Side-chain changes in a nanobody modelled against a CsoR repressor

The target was a copper-sensing transcriptional repressor of the CsoR family from Candidatus Hakubella thermalkaliphila, with the sequence: MSCYLKGKDKILIRLKRMEGQVRGIQRMVQQGKYCIDILTQLSSVMAASQKLGLIVLENHIQGCVRDTVSHKRDNASVEELVKVIQEFVKS

The starting binder was a nanobody, numbered here sequentially along its chain: QVQLQESGGGLVQAGGSLRLSCAASAASDDIVLTGWYRQAPGKERAAAAAANVFGGTIAADSVKGRFTISRDNAKNTVYLQMNSLKPEDTAVYYCAALDDGEEGETYWGQGTQVTVSS

Backbone model:
Amino acid sequence: MSCYLKGKDKILIRLKRMEGQVRGIQRMVQQGKYCIDILTQLSSVMAASQKLGLIVLENHIQGCVRDTVSHKRDNASVEELVKVIQEFVKS
Amino acid sequence: QVQLQESGGGLVQAGGSLRLSCAASAASDDIVLTGWYRQAPGKERAAAAAANVFGGTIAADSVKGRFTISRDNAKNTVYLQMNSLKPEDTAVYYCAALDDGEEGETYWGQGTQVTVSS
């Protein structure tokens, strides 16, 4: 079971919000709105996406990593967490 | 609900400087961008400068190099440092905070007048 599924409804709501923001930007482009207003909305979507990624990562850490660490010290679990963080930062 | 309070506007001579402040009534985990919009007489309100919560900044070409946006998260306050002001910068300046939470709202301040005399 994927560890992030505890927050599935919140994740889906935020994704639906971001879809609406993108549709709004499409309309702004069609209307020829000022470039900086469009870039501002794009910056907002980028921040929303990054914030959602951190929420997904937090749920993973709390679920999967907590189970691994509860009674053991395990370097492989720490290395896995580092890799997940590195992959998210690169994307 | 987040309430925004602007301060620091006023009358200044061309070439002068002003620093606008936008204080939020409370921290909100759902705010992803805070910025300054301005509305000159007879014009649409347009973005002047904005900063997202991860440090990315956007500024209108007309203000680049002259306006600097900064954030103090401990005080829930965003600042706009306006240098080398021109008469064309005369406008009502509005602070805005963009929300990506369940409600998806933009919060606006009441606006503060900036007047740049020649």

The site was mostly helical. It included the basic target residues R14, R17, R23, R27 and K51, polar ones such as Q21, T40, Q41, S43 and S44, and nonpolar ones such as M28, I36, L39, A47 and L54. The starting nanobody had no reliable pose on the target. All structures and outcomes below are computed predictions, and none was checked by experiment.

Step 1 made D29E/F54H/D100G, one mutation in each CDR, at positions with no assignable contacts. The variant ranked worse than the start. It too lacked a dependable pose, so contacts could not explain the result.

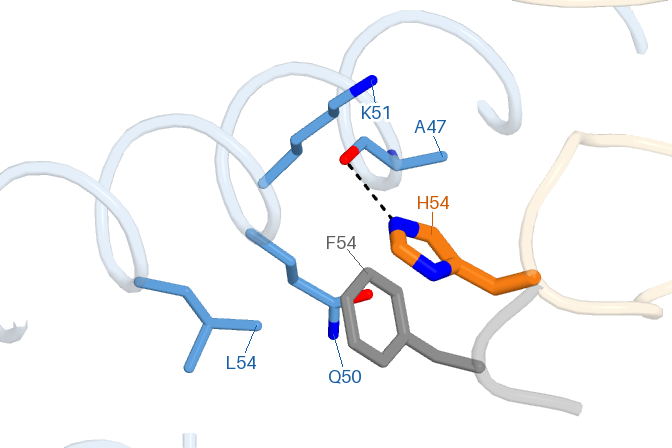
F54H near target A47, Q50, K51 and L54, with the old side chain in gray, the new one in orange and target residues in blue. Dashes in these pictures mark polar contacts in a single prediction; only those that persist from model to model count as bonds in the text.

Step 2, I58W, put a bulky aromatic ring in CDR2, where the isoleucine had no known partner. This scored below the start, again with no trustworthy placement to interpret.

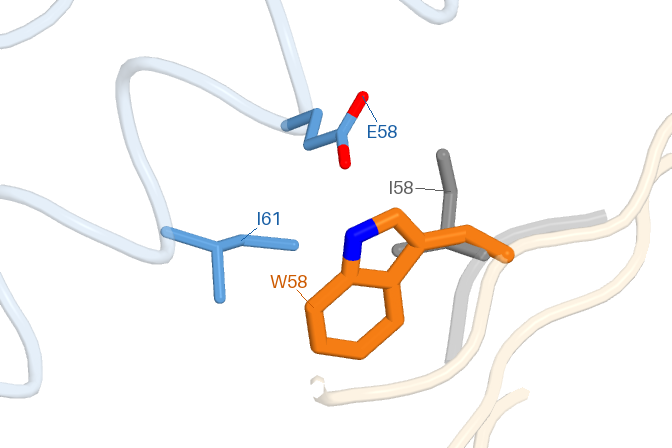
I58W near target E58 and I61, with the old binder laid onto the new pose.

Step 3, A50L/A59F, enlarged two CDR2 alanines, also without established contacts. The result was a poorer predicted binder, and the added hydrophobic bulk yielded no settled pose.

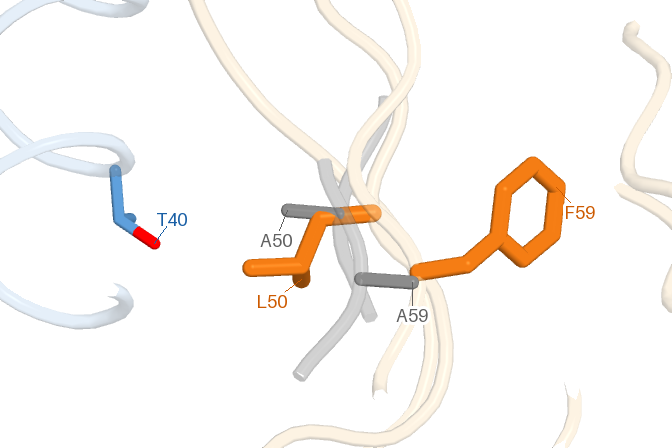
A50L/A59F near target T40.

In step 4, V32N exchanged a CDR1 valine of undefined contacts for a small amide. The modelled interface improved, and this became the best design so far. A pose emerged in which N32 lay against target S44, A47 and A48 and hydrogen-bonded to target K51. Asparagine was probably compact enough to fit beside these small residues while offering the lysine an acceptor that valine lacks.

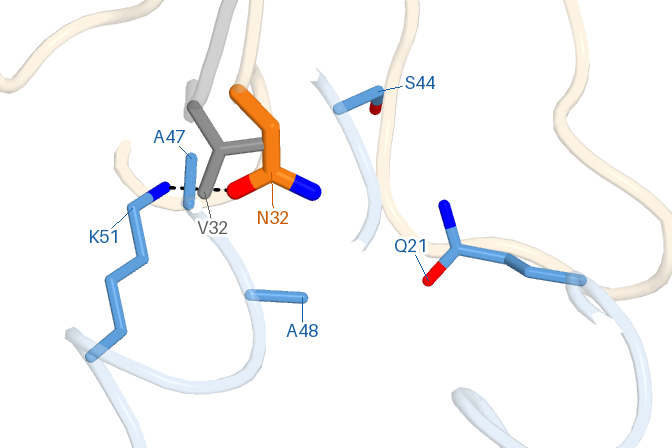
V32N with target Q21, S44, A47, A48 and K51.

Step 5 introduced E103V/G104I in CDR3, where E103 had formed a salt bridge with target R27 and G104 had grazed target Q21. The pair was predicted to strengthen binding and was kept. V103 found no lasting partner, but I104 packed on Q21. Binder D100 gained a salt bridge with target R17, and D100 and G101 made backbone hydrogen bonds to Q21. A better-seated loop may have outweighed the lost salt bridge.

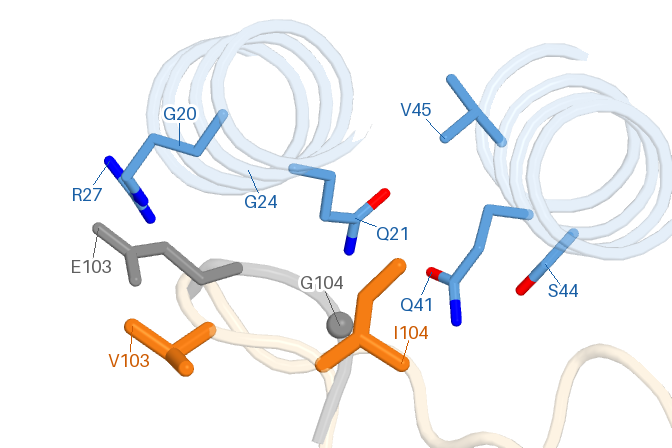
E103V/G104I with target residues including Q21, R27, Q41 and S44.

Step 6, L98T, altered a CDR3 leucine that rested on target S44. The variant ranked far worse than the best design so far and lost its defined pose. The shorter, more polar threonine presumably could not supply the leucine's packing.

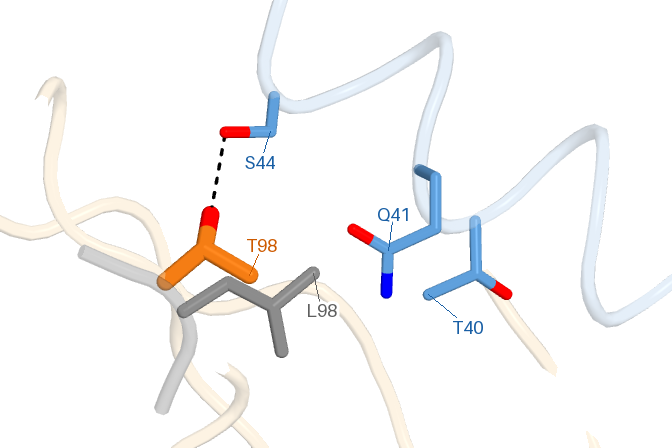
L98T with target T40, Q41 and S44.

Step 7 combined N32Q/V103E/I104G, lengthening the amide that engaged target S44, A47, A48 and K51 while reverting the unpartnered V103 and the Q21-packing I104. The modelled interface deteriorated sharply, and no reliable pose remained. The variant differed from the well-placed step 4 design only by N32Q, suggesting that glutamine was too long for this spot.

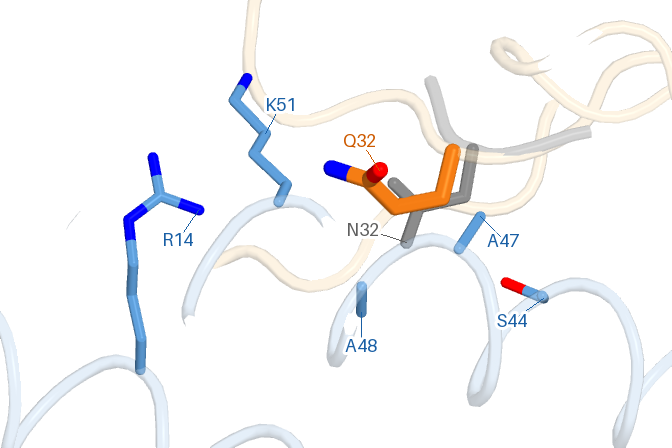
N32Q with target R14, S44, A47, A48 and K51.

Step 8 made A50G/E102Q. Binder A50 had brushed target T40, while E102 had a salt bridge with target K16, packing on R17 and a main-chain hydrogen bond with Q21. This design scored far below the best so far and could not be placed with confidence. Neutralizing an acid beside basic residues was a plausible cause, but glycine may also have loosened CDR2.

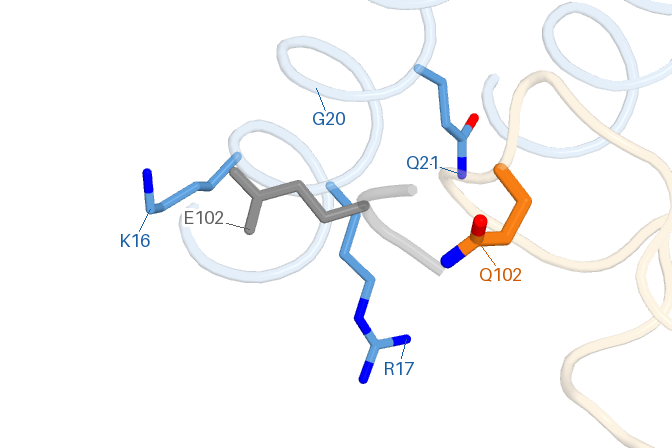
E102Q near target K16, R17, G20 and Q21, with the variant laid onto the earlier design's pose.

Step 9 made I104G alone, removing the side chain that packed on target Q21. It ranked worse. G104 made no persistent contact, the backbone hydrogen bonds from binder D100 and G101 to Q21 disappeared, and D100 replaced E102 in packing on target R17. The isoleucine thus appeared to help position the surrounding loop.

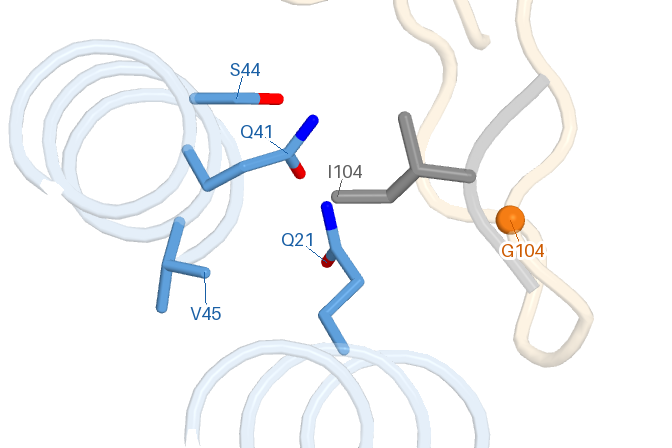
I104G with target Q21, Q41, S44 and V45.

Step 10, L33I/I58V, changed a CDR1 leucine lying on target T40, S43 and S44 and the CDR2 isoleucine lying on target I36 and L39. The ranking was essentially unchanged, and the step 5 design was retained. I33 kept T40 and S44, and V58 met L39 and T40. Binder E102 gained a salt bridge with target R27 while D100 lost one with target R14, so gains and losses may have cancelled.

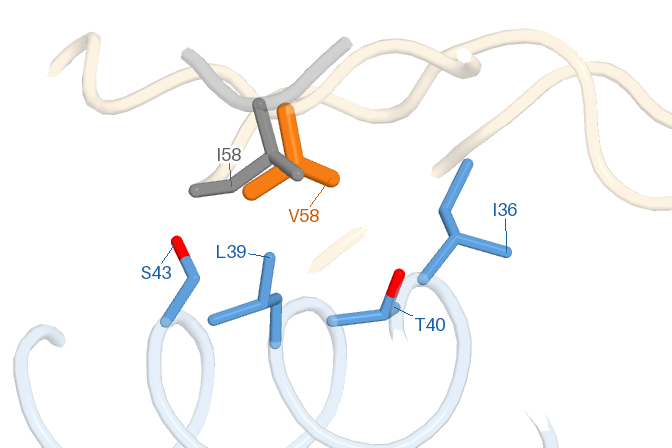
I58V with target I36, L39, T40 and S43.

Step 11, L33I/V53I, paired the same leucine replacement with enlargement of a CDR2 valine that only skimmed target A47 and K51. This scored about level with the best design so far and was not kept. I53 remained peripheral. Binder D30 gained a salt bridge with target R17, perhaps offset by the loss of binder I31's backbone hydrogen bond to K51 and of N32's packing on target S44.

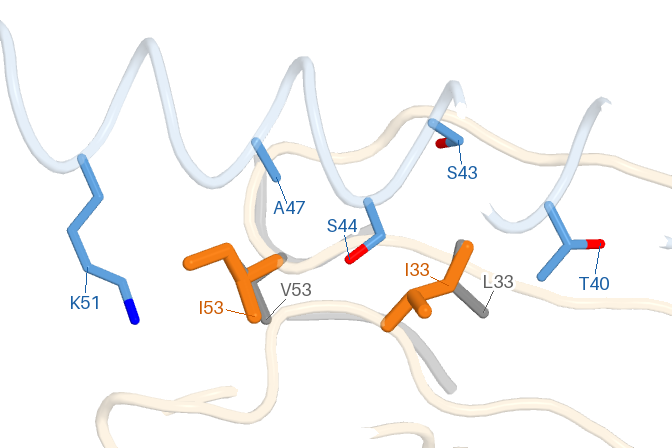
L33I/V53I with target T40, S43, S44, A47 and K51.

Step 12 brought together L33I/V53I/I58V, replacing the leucine on target T40, S43 and S44, the valine near A47 and K51, and the isoleucine on I36 and L39. The combination was a better predicted binder, and all three mutations were carried forward. V58 covered I36, L39 and T40, I33 lay on T40 and S44, and I53 still made only a glancing contact. Binder D29 gained salt bridges with target R17 and K51, although the I31 hydrogen bond was again lost. Since neither pair had helped, the benefit probably came from a joint adjustment of fit.

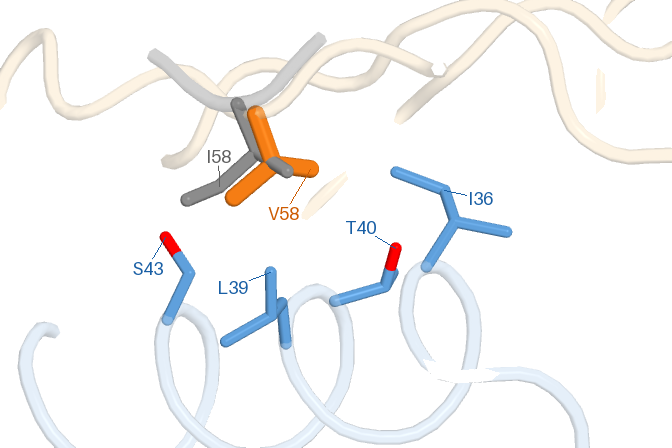
I58V in the triple mutant, with target I36, L39, T40 and S43.

Step 13 made D99E/I104G in CDR3. D99 had lightly touched target Q21 and Q41, and I104 now packed on target M28 and Q41. Predicted binding hardly changed, and the step 12 design stayed. Neither new residue held a contact, but binder N32 regained target S44 and E102 made a backbone hydrogen bond to target R27. These may have compensated, so the value of I104 seemed to depend on context.

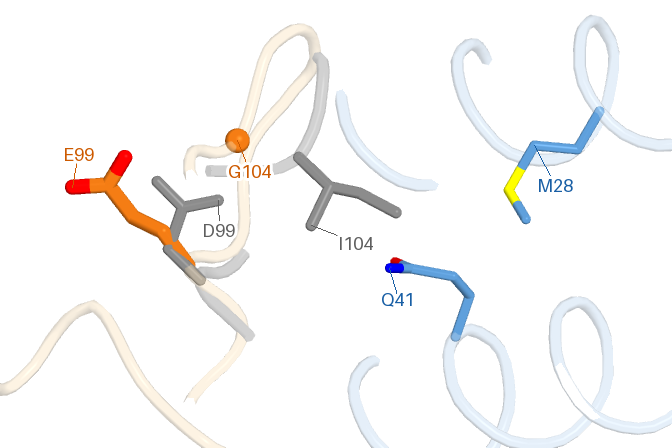
D99E/I104G with target M28 and Q41.

Step 14 introduced D30E/N52F/L98V. D30 had a salt bridge with target R17, N52 hydrogen-bonded to the side chain and backbone of target S43 and packed on target A47, and L98 lightly met target T40 and Q41. The set was predicted to weaken binding greatly, and the pose became uncertain. Phenylalanine cannot make the asparagine's hydrogen bonds, but shortening L98 had also been costly in step 6, so no single mutation could be blamed.

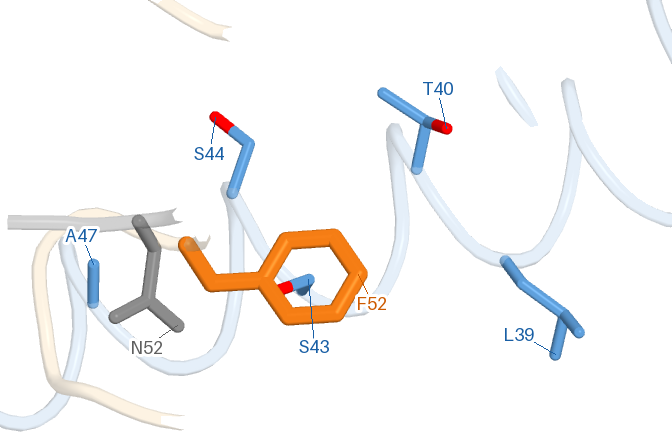
N52F near target L39, T40, S43, S44 and A47, with the variant laid onto the earlier design's pose.

Step 15, I53L, substituted an isomer for the residue at the edge of target A47 and K51. It ranked far worse, with no dependable pose. Such slight contacts did not explain so large an effect. Valine and isoleucine, both tolerated, branch at the beta carbon and may have supported a CDR2 shape that leucine did not.

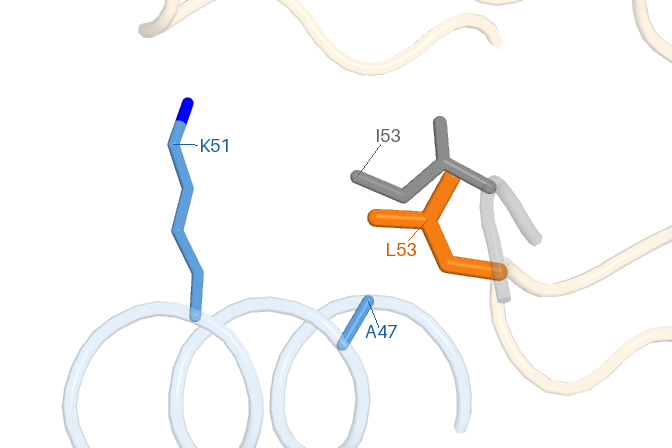
I53L with target A47 and K51.

Step 16 made S28Q/N32V in CDR1, where S28 had grazed target K51 and N32 packed on target A47 and hydrogen-bonded to K51. The variant was a much poorer predicted binder and lost its pose. Valine cannot form that hydrogen bond, which fitted step 4, although S28Q may have contributed.

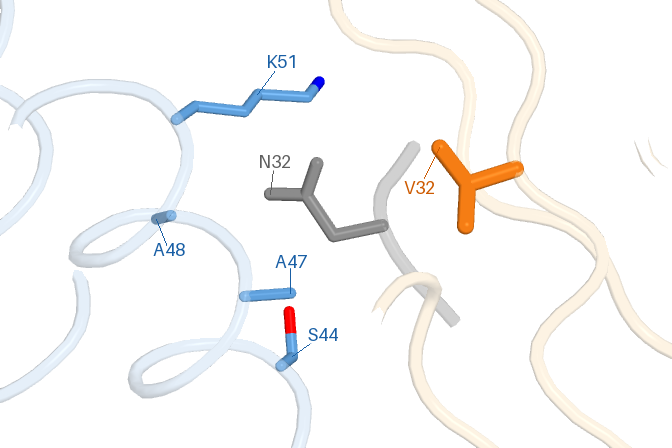
N32V near target S44, A47, A48 and K51, with the variant laid onto the earlier design's pose.

The best design overall came from step 12 and carried V32N/L33I/V53I/I58V/E103V/G104I. It ranked far above the start, with a moderately confident predicted interface. Its sequence was: QVQLQESGGGLVQAGGSLRLSCAASAASDDINITGWYRQAPGKERAAAAAANIFGGTVAADSVKGRFTISRDNAKNTVYLQMNSLKPEDTAVYYCAALDDGEVIETYWGQGTQVTVSS

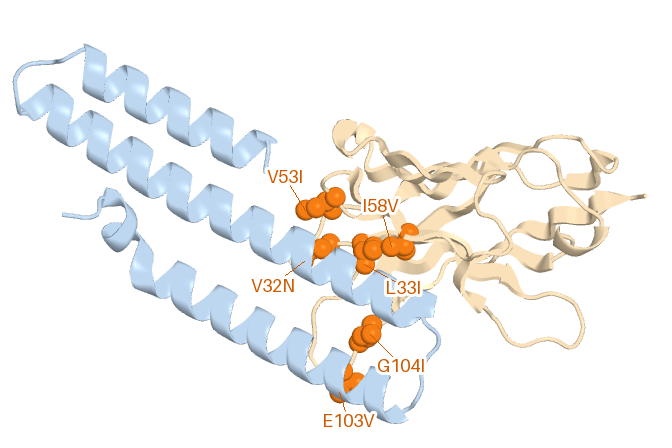
The final complex, with the target in pale blue, the binder in pale orange and side chains differing from the start as orange spheres.

The predictions favored a binder that met this target's small central residues with short amides. The clearest case was N32, against target A47 and K51. N52, bonded to target S43, played a similar part, though it was never changed alone. Acids addressed the basic residues, with binder D29 pairing with target R14, R17 and K51, D30 and D100 with R17, and E102 with R27. Nonpolar packing came from binder I33 on target T40 and S44, V58 on I36, L39 and T40, F54 on A47, Q50, K51 and L54, and I104 on M28 and Q41, the last helpful in one setting but dispensable in another. The models also preferred leucine at binder position 98 and a beta-branched residue at 53. They argued against glutamine or valine at 32, shorter side chains at 98 and leucine at 53 and, less directly, against an aromatic ring at 52 or 58 and loss of the charge at 102.